A helical tryptophan, flanked by alanines and a glutamate and neighbored by strands bearing two histidines, marked the site on the putative bacterial N-acetyltransferase YafP against which a nanobody was varied. All structures and outcomes here reflect a computational model's assessment of the interface, and none came from an experiment.

Target sequence: MEYRVRHSITDAEDVSMLSRLMHESVHGVADSAYSAEERAAWSPAPRDGEEARERFAGQHVWIAEDDEGPCAFMTLKDDGYLDFAYALPRAAGRGAAGRVYDALEAWARAEGVGTLTSDISLVARPFMEKRGWHVLRKQENVVGEVILINFRMEKNLSAEV

Starting nanobody sequence: QVQLVETGGGLVQAGGSLRLSCATSGFDFSIEPMGWYRQAPGKERELVASIGSRGRTNYADSVKGRFTISRDNAKNTISLEMNSLKPDDTAVYYCNIEALYSEYEENWGQGTQVTVSS

Predicted complex (target, then binder):
């Protein structure tokens, strides 16, 4: 599968599209590891308006596109925190996330970011471990009536010189 | 569409100086780390200098202290000041995004020839 990857700073038009991508990914891909109740707590609806703009504000974004349009993305804050990482069901397990991640990591290395960090879902953990990330701790996050498990993970870029 | 146009090459005697320039378009230059690469006959293209979006620079050992990379985000350009040139610096010089990904690898410009005579 061939994907085109683009890089930008998140703008208002991207925020709407990325919010829908995240929502669809949570409900279509995360069901392998999270119940419907857990997914509803995680993403009850696509984010919109000022809340969505503030949540994505100022982050770098890499977006993979196939013939049907955007299908996977990741965002990175200037300090090396990978905030969002999602792929649509049609692109999950087909290399789109890998292409996005490779572009993100290449950029981070070229810019001198020493360490990448993130809070990683059960679904995404194997993907990140295959790419040299390691778990620092398991986390239990209370959201409404449910507990959502994720993992604080990191990758040292300086050690791979 | 990404475009990269290199200029400033030429023939120069050993010990001389040249300044290369690269005009870019078709991508968000202000957030991309950029590099100067060179390719000598029979050799693979190699990165000789890079500059991050915030000005952090790196140089290959073979050019360190002799070459200086700079960028102008207002003009979407990068430059390479080359001093104390040696015959081994003879190559076609190219600019590109440093964090090359498969899509960007196909957008090389024509390059600019630098020839250093002994």
């Amino acid at each position: 599968m061939e994907y085109r990857v683009r890089h930008s700073i998140t703008d208002a038009e991207d925020v709407s599209m990325l919010s829908r991508l995240m929502h669809e990914s949570v409900h279509g891909v995360a069901d392998s590891a999270y119940s419907a109740e857990e997914r509803a707590a995680w993403s009850p609806a696509p984010r919109d308006g000022e809340e969505a703009r503030e949540r994505f504000a100022g982050q770098h974004v890499w977006i993979a596109e196939d013939d049907e349009g955007p299908c996977a993305f990741m965002t990175l804050k200037d300090d090396g925190y990978l905030d969002f990482a999602y792929a649509l069901p049609r692109a999950a397990g087909r290399g789109a996330a890998g292409r996005v991640y490779d572009a993100l990591e290449a950029w981070a290395r070229a810019e001198g970011v020493g360490t990448l960090t993130s809070d990683i879902s059960l679904v995404a953990r194997p993907f990140m471990e295959k790419r040299g990330w390691h778990v620092l701790r398991k986390q239990e996050n209370v959201v409404g009536e449910v507990i959502l498990i994720n993992f604080r993970m990191e990758k040292n870029l300086s050690a791979e010189v | 569409q990404v475009q990269l146009v290199e200029t400033g090459g030429g023939l120069v005697q050993a010990g001389g100086s040249l300044r290369l320039s690269c005009a870019t378009s078709g991508f968000d230059f202000s957030i991309e780390p950029m590099g100067w690469y060179r390719q000598a006959p029979g050799k693979e293209r190699e990165l000789v200098a890079s500059i991050g979006s915030r000005g952090r620079t790196n140089y290959a050992d073979s050019v360190k202290g002799r070459f200086t990379i700079s960028r102008d985000n207002a003009k979407n350009t990068i430059s390479l000041e080359m001093n104390s040139l040696k015959p081994d610096d003879t190559a076609v010089y190219y600019c590109n995004i440093e964090a090359l990904y498969s899509e960007y690898e196909e957008n090389w410009g024509q390059g600019t020839q630098v020839t250093v005579s002994s």

Residues were numbered sequentially along each chain, without an antibody numbering scheme. Each round made swaps in the nanobody and was judged against the parent sequence, the best design up to that point.

In round 1, Glu32Ile+Tyr101Phe was predicted to weaken binding greatly, and the variant could not be placed reliably. In the parent sequence, Glu32 of CDR1 hydrogen-bonded to target His7, while Tyr101 of CDR3 lay against target Val5 and Ala103. The swaps removed a carboxylate and a hydroxyl together, so neither could be blamed alone.

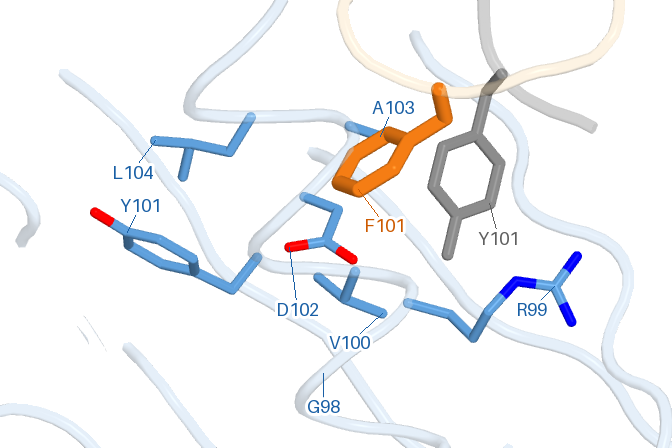
Tyr101Phe overlaid on the parent pose near target Arg99 and Ala103, with the old side chain gray, the new one orange and target residues blue. Throughout, dashed lines are the polar contacts of just the one model drawn; a bond that most other predictions lack is treated as absent in the text.

Round 2 brought Pro33Leu+Glu98Gln, which was expected to hurt severely. Pro33 of CDR1 had rested on Trp107, Ala110 and Glu111 of the target helix, with Glu98 of CDR3 also touching Ala110. No credible complex emerged, perhaps because leucine fitted poorly or the lost charge mattered.

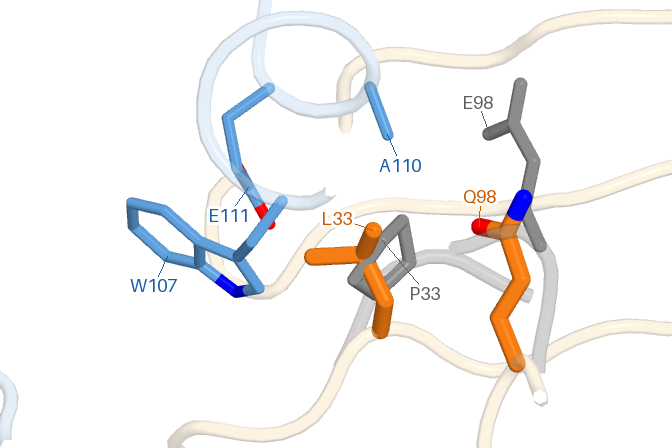
Pro33Leu+Glu98Gln beside target Trp107, Ala110 and Glu111.

Glu32Tyr, alone in round 3, was predicted to weaken binding sharply and left the pose uncertain. As with the earlier isoleucine, an uncharged residue replaced the partner of target His7, suggesting that the imidazole was better served by a carboxylate.

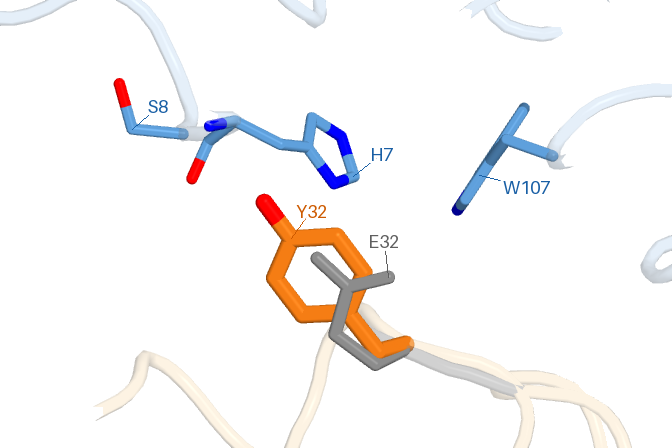
Glu32Tyr overlaid on the parent pose near target His7, Ser8 and Trp107.

In round 4, Ser53Ala+Arg54Asn in CDR2 was expected to hurt badly. Ser53 had hydrogen-bonded to target Glu111 through both backbone and side chain, while Arg54 only grazed target Asp78 and Glu111. The variant had no dependable placement, possibly from losing the hydroxyl, the positive charge near these acids, or both.

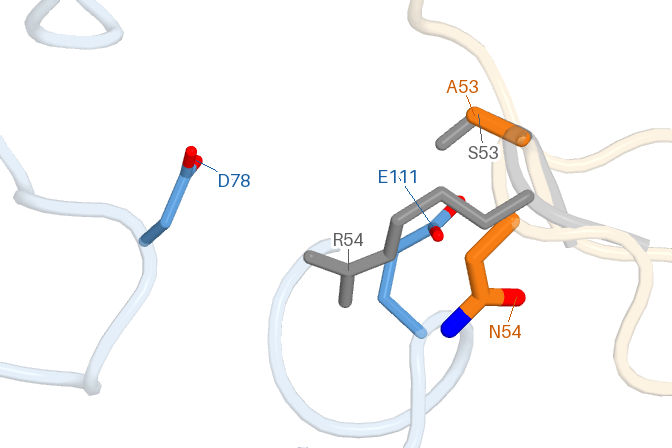
Ser53Ala+Arg54Asn overlaid on the parent pose near target Asp78 and Glu111.

Round 5 brought Tyr104Leu in CDR3, which was predicted to strengthen binding and entered the parent sequence. Neither side chain made a lasting contact with the target, so the contacts did not explain the gain.

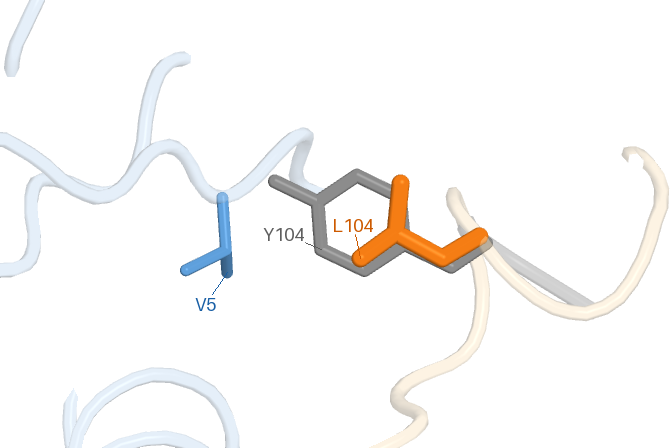
Tyr104Leu shown with target Val5.

Ile31Leu, in round 6, was expected to hurt and was dropped. Both isomers at this CDR1 position met target His7, Ser8 and Ile9 and made a backbone hydrogen bond to Trp107, but only isoleucine reached His60. Binder Ala99 also lost contact with Trp107. Moving the side-chain branch apparently cost more than a new salt bridge between binder Arg54 and target Glu111 returned.

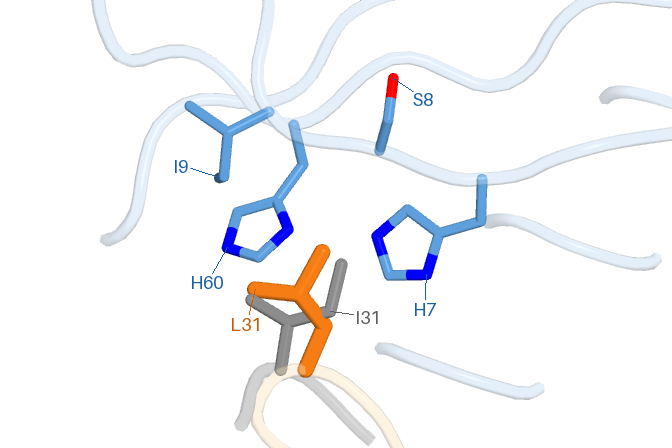
Ile31Leu among target His7, Ser8, Ile9 and His60.

In round 7, Gly52Ser+Ser102Asp was predicted to leave binding essentially unchanged and was not retained. Ser52 of CDR2 settled against target Glu111, which glycine had scarcely reached, and Asp102 of CDR3 turned a hydrogen bond with target Arg99 into a salt bridge. These attractive-looking contacts brought no net benefit.

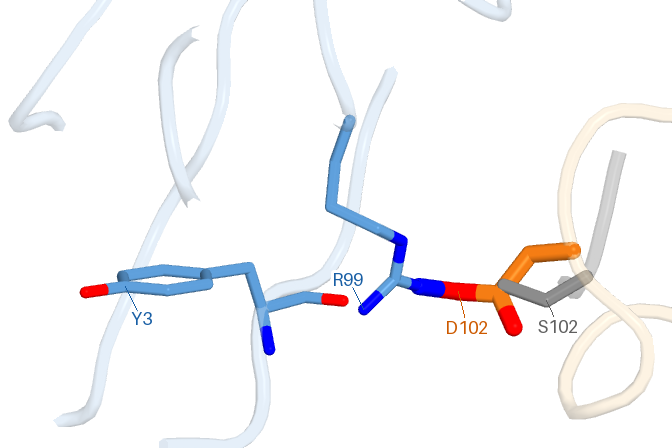
Ser102Asp near target Tyr3 and Arg99.

Round 8 brought Ser53Tyr+Leu100Pro, which was expected to help, and both swaps were carried forward. Tyr53 kept the backbone hydrogen bond to target Glu111, spread its ring across His60, Trp107 and Glu111, and hydrogen-bonded to His60 and Asp78. Binder Tyr101 meanwhile lost target Ala103. The wider coverage was a plausible source of the gain, although Pro100, which like leucine made no stable target contact, may have contributed by stiffening CDR3.

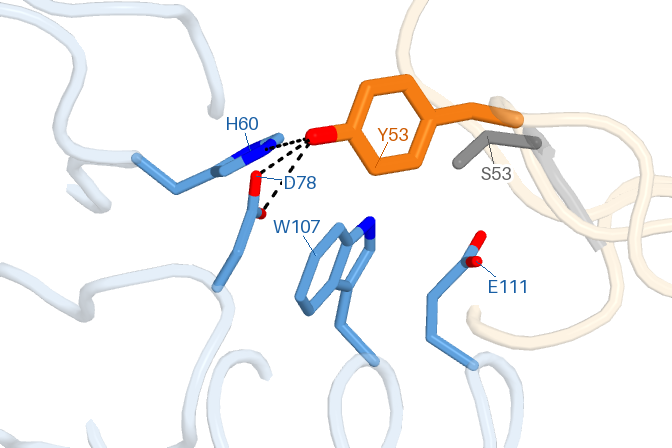
Ser53Tyr among target His60, Asp78, Trp107 and Glu111.

Ser102Asp returned alone in round 9 and was predicted to weaken binding. By then, Ser102 hydrogen-bonded to the backbone of target Val5. Aspartate kept that bond, added packing against Arg4 and Val5, and formed a salt bridge with Arg99. The contacts did not account for the loss, though the cost of stripping water from a carboxylate might have.

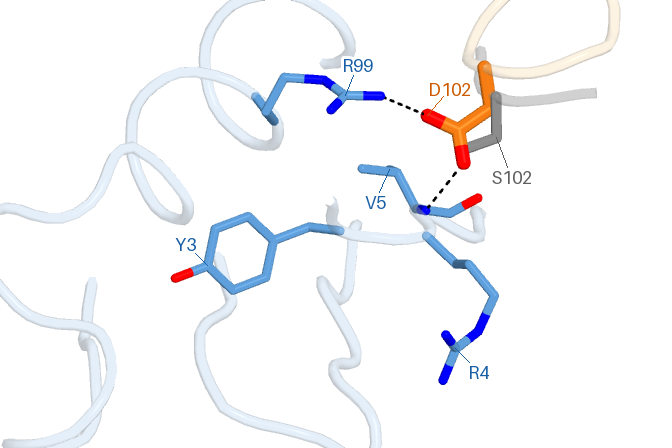
Ser102Asp near target Tyr3, Arg4, Val5 and Arg99.

In round 10, Pro33Asn was expected to hurt greatly, and no trustworthy pose was found. A flexible, polar residue replaced the ring lying on target Trp107, Ala110 and Glu111. This single swap suggested that proline supplied needed nonpolar packing, a needed CDR1 shape, or both.

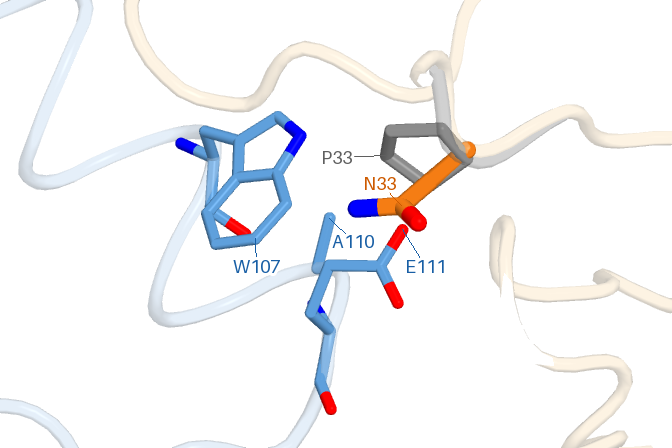
Pro33Asn overlaid on the parent pose near target Trp107, Ala110 and Glu111.

Round 11 brought Tyr53Leu+Ser102Tyr, which was predicted to weaken binding. Leu53 held on to target Trp107 and Glu111 but lost His60 and Asp78, and binder Pro33 slipped off Glu111. Tyr102 exchanged the bond to the target Val5 backbone for packing against Arg99. Either the shorter reach at 53 or the added bulk at 102 could have been responsible.

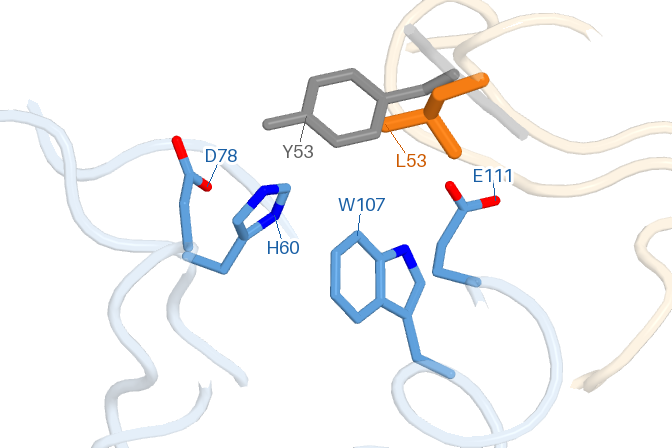
Tyr53Leu among target His60, Asp78, Trp107 and Glu111.

Pro33Asn+Arg56Leu, in round 12, was expected to hurt severely and gave no reliable complex. Arg56 of CDR2 had been hydrogen-bonding to the backbone of target Ala110 and Glu111, which a leucine side chain cannot do. Because Pro33Asn alone had already unsettled the pose, the arginine's value remained unclear.

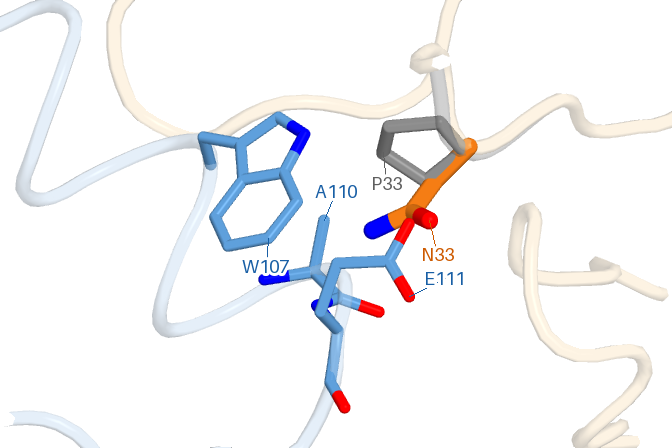
Pro33Asn overlaid on the parent pose beside target Trp107, Ala110 and Glu111.

In round 13, Asp28Glu+Tyr53Trp was predicted to strengthen binding, and the variant became the parent sequence. Trp53 gave up tyrosine's hydrogen bonds to target His60 and Asp78 but extended to Ile9, while keeping the packing on His60, Trp107 and Glu111 and the backbone bond. Glu28 of CDR1 brushed target His7, where aspartate had made no persistent contact. The larger aromatic surface was the likelier cause, but the swaps were not separated.

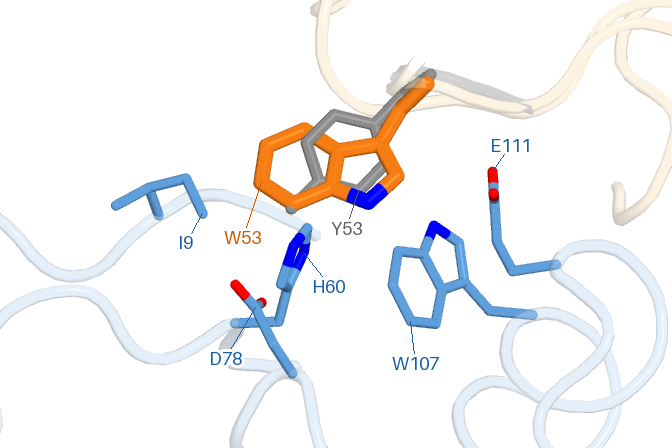
Tyr53Trp among target Ile9, His60, Asp78, Trp107 and Glu111.

Round 14 brought Ile31Thr+Tyr101Asn, which was expected to hurt badly. Thr31 lost target His7 while keeping isoleucine's other contacts. Binder Tyr101 had come to lie along target Val5, Arg6 and His7, whereas asparagine merely skimmed Val5 and Ala103. Together, the smaller, more polar residues probably left this strand poorly covered.

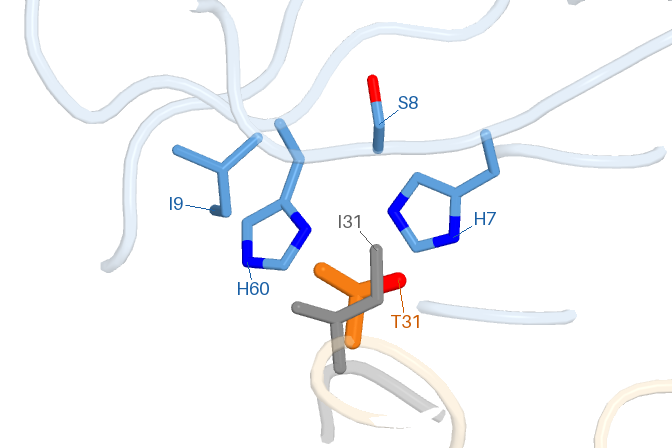
Ile31Thr among target His7, Ser8, Ile9 and His60.

Tyr101Leu+Ser102Thr, in round 15, was predicted to weaken binding. Leu101 still met target Val5, Arg6 and His7, but Thr102 lost serine's hydrogen bond and packing with Val5 and only grazed Arg99. Threonine's extra methyl may have misaligned its hydroxyl, or leucine may have covered the strand less well than a flat ring.

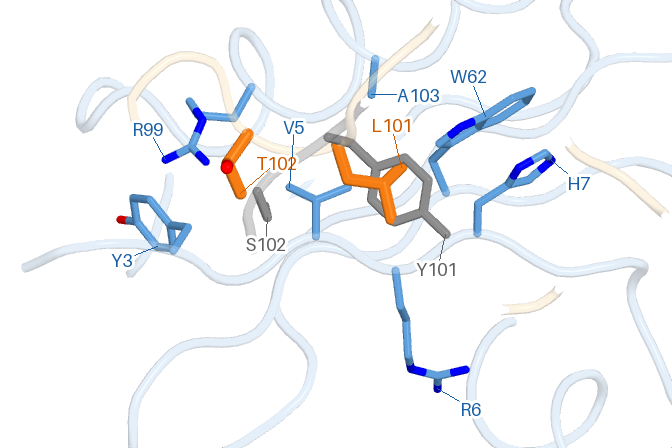
Tyr101Leu+Ser102Thr near target Val5, Arg6, His7 and Arg99.

In round 16, Trp53Arg was expected to hurt greatly. Arginine formed salt bridges with target Asp78 and Glu111 but abandoned Ile9 and His60. Binder Ala99 also lost target Ala106, and binder Tyr101 lost Arg6 and His7. Charge pairing seemed a poor substitute for aromatic packing, which may also have helped seat CDR3.

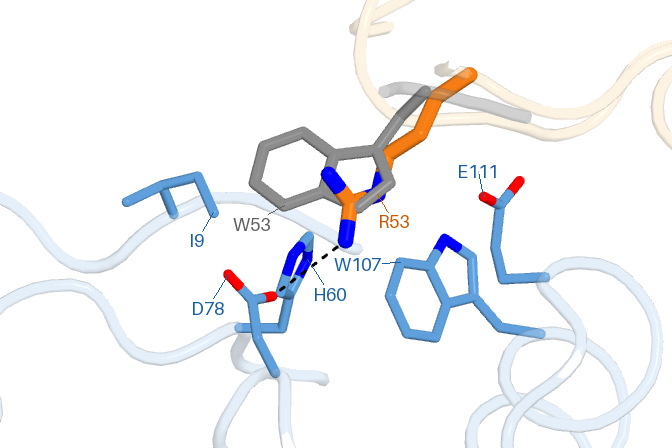
Trp53Arg among target Ile9, His60, Asp78, Trp107 and Glu111.

Round 17 brought Arg54Pro, which was predicted to weaken binding sharply and left no convincing placement. Arg54 had by then formed a salt bridge with target Asp78. Proline removed that charge and may also have distorted the CDR2 backbone beside Trp53.

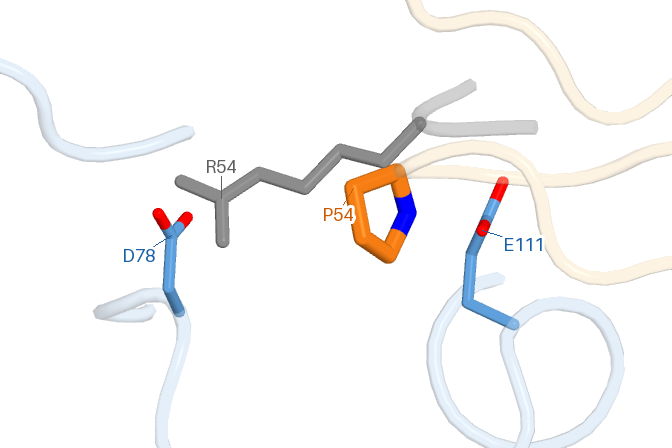
Arg54Pro overlaid on the parent pose near target Asp78 and Glu111.

The best design overall came from round 13 and carried Asp28Glu+Ser53Trp+Leu100Pro+Tyr104Leu. Its interface was modelled with confidence, and it was predicted to bind far better than the starting nanobody.

Final nanobody sequence: QVQLVETGGGLVQAGGSLRLSCATSGFEFSIEPMGWYRQAPGKERELVASIGWRGRTNYADSVKGRFTISRDNAKNTISLEMNSLKPDDTAVYYCNIEAPYSELEENWGQGTQVTVSS

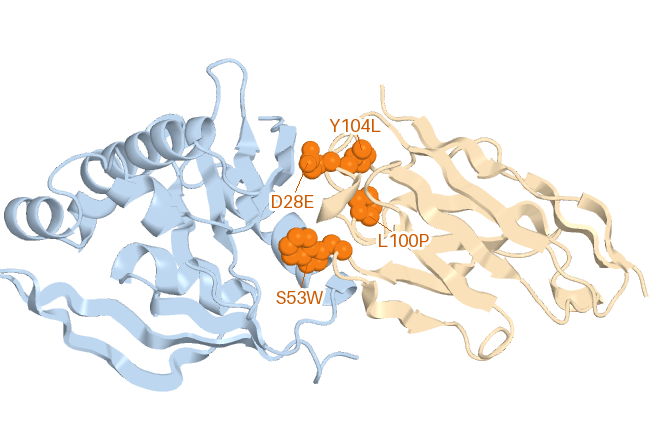
The whole final complex, with the target pale blue, the binder pale orange and side chains that differ from the start as orange spheres.

The predictions favored a binder that packed closely around target Trp107 and the neighboring strands. In CDR1, this meant isoleucine at 31 reaching target His7 and His60, glutamate at 32 hydrogen-bonding to His7, and proline at 33 against the helix. In CDR2, it meant a large aromatic at 53, tryptophan in the best design, followed by an arginine paired with target Asp78. In CDR3, Glu98 and Ala99 met the helix, a tyrosine at 101 covered the strand from target Val5 to His7, and a small serine at 102 bonded to the Val5 backbone. Leucine was preferred to tyrosine at 104 despite lacking a lasting contact. The predictions disfavored replacing binder Glu32 or Pro33, placing proline at 54, making 31 and 101 small and polar together, and gaining salt bridges at the expense of the aromatic at 53 or the serine at 102.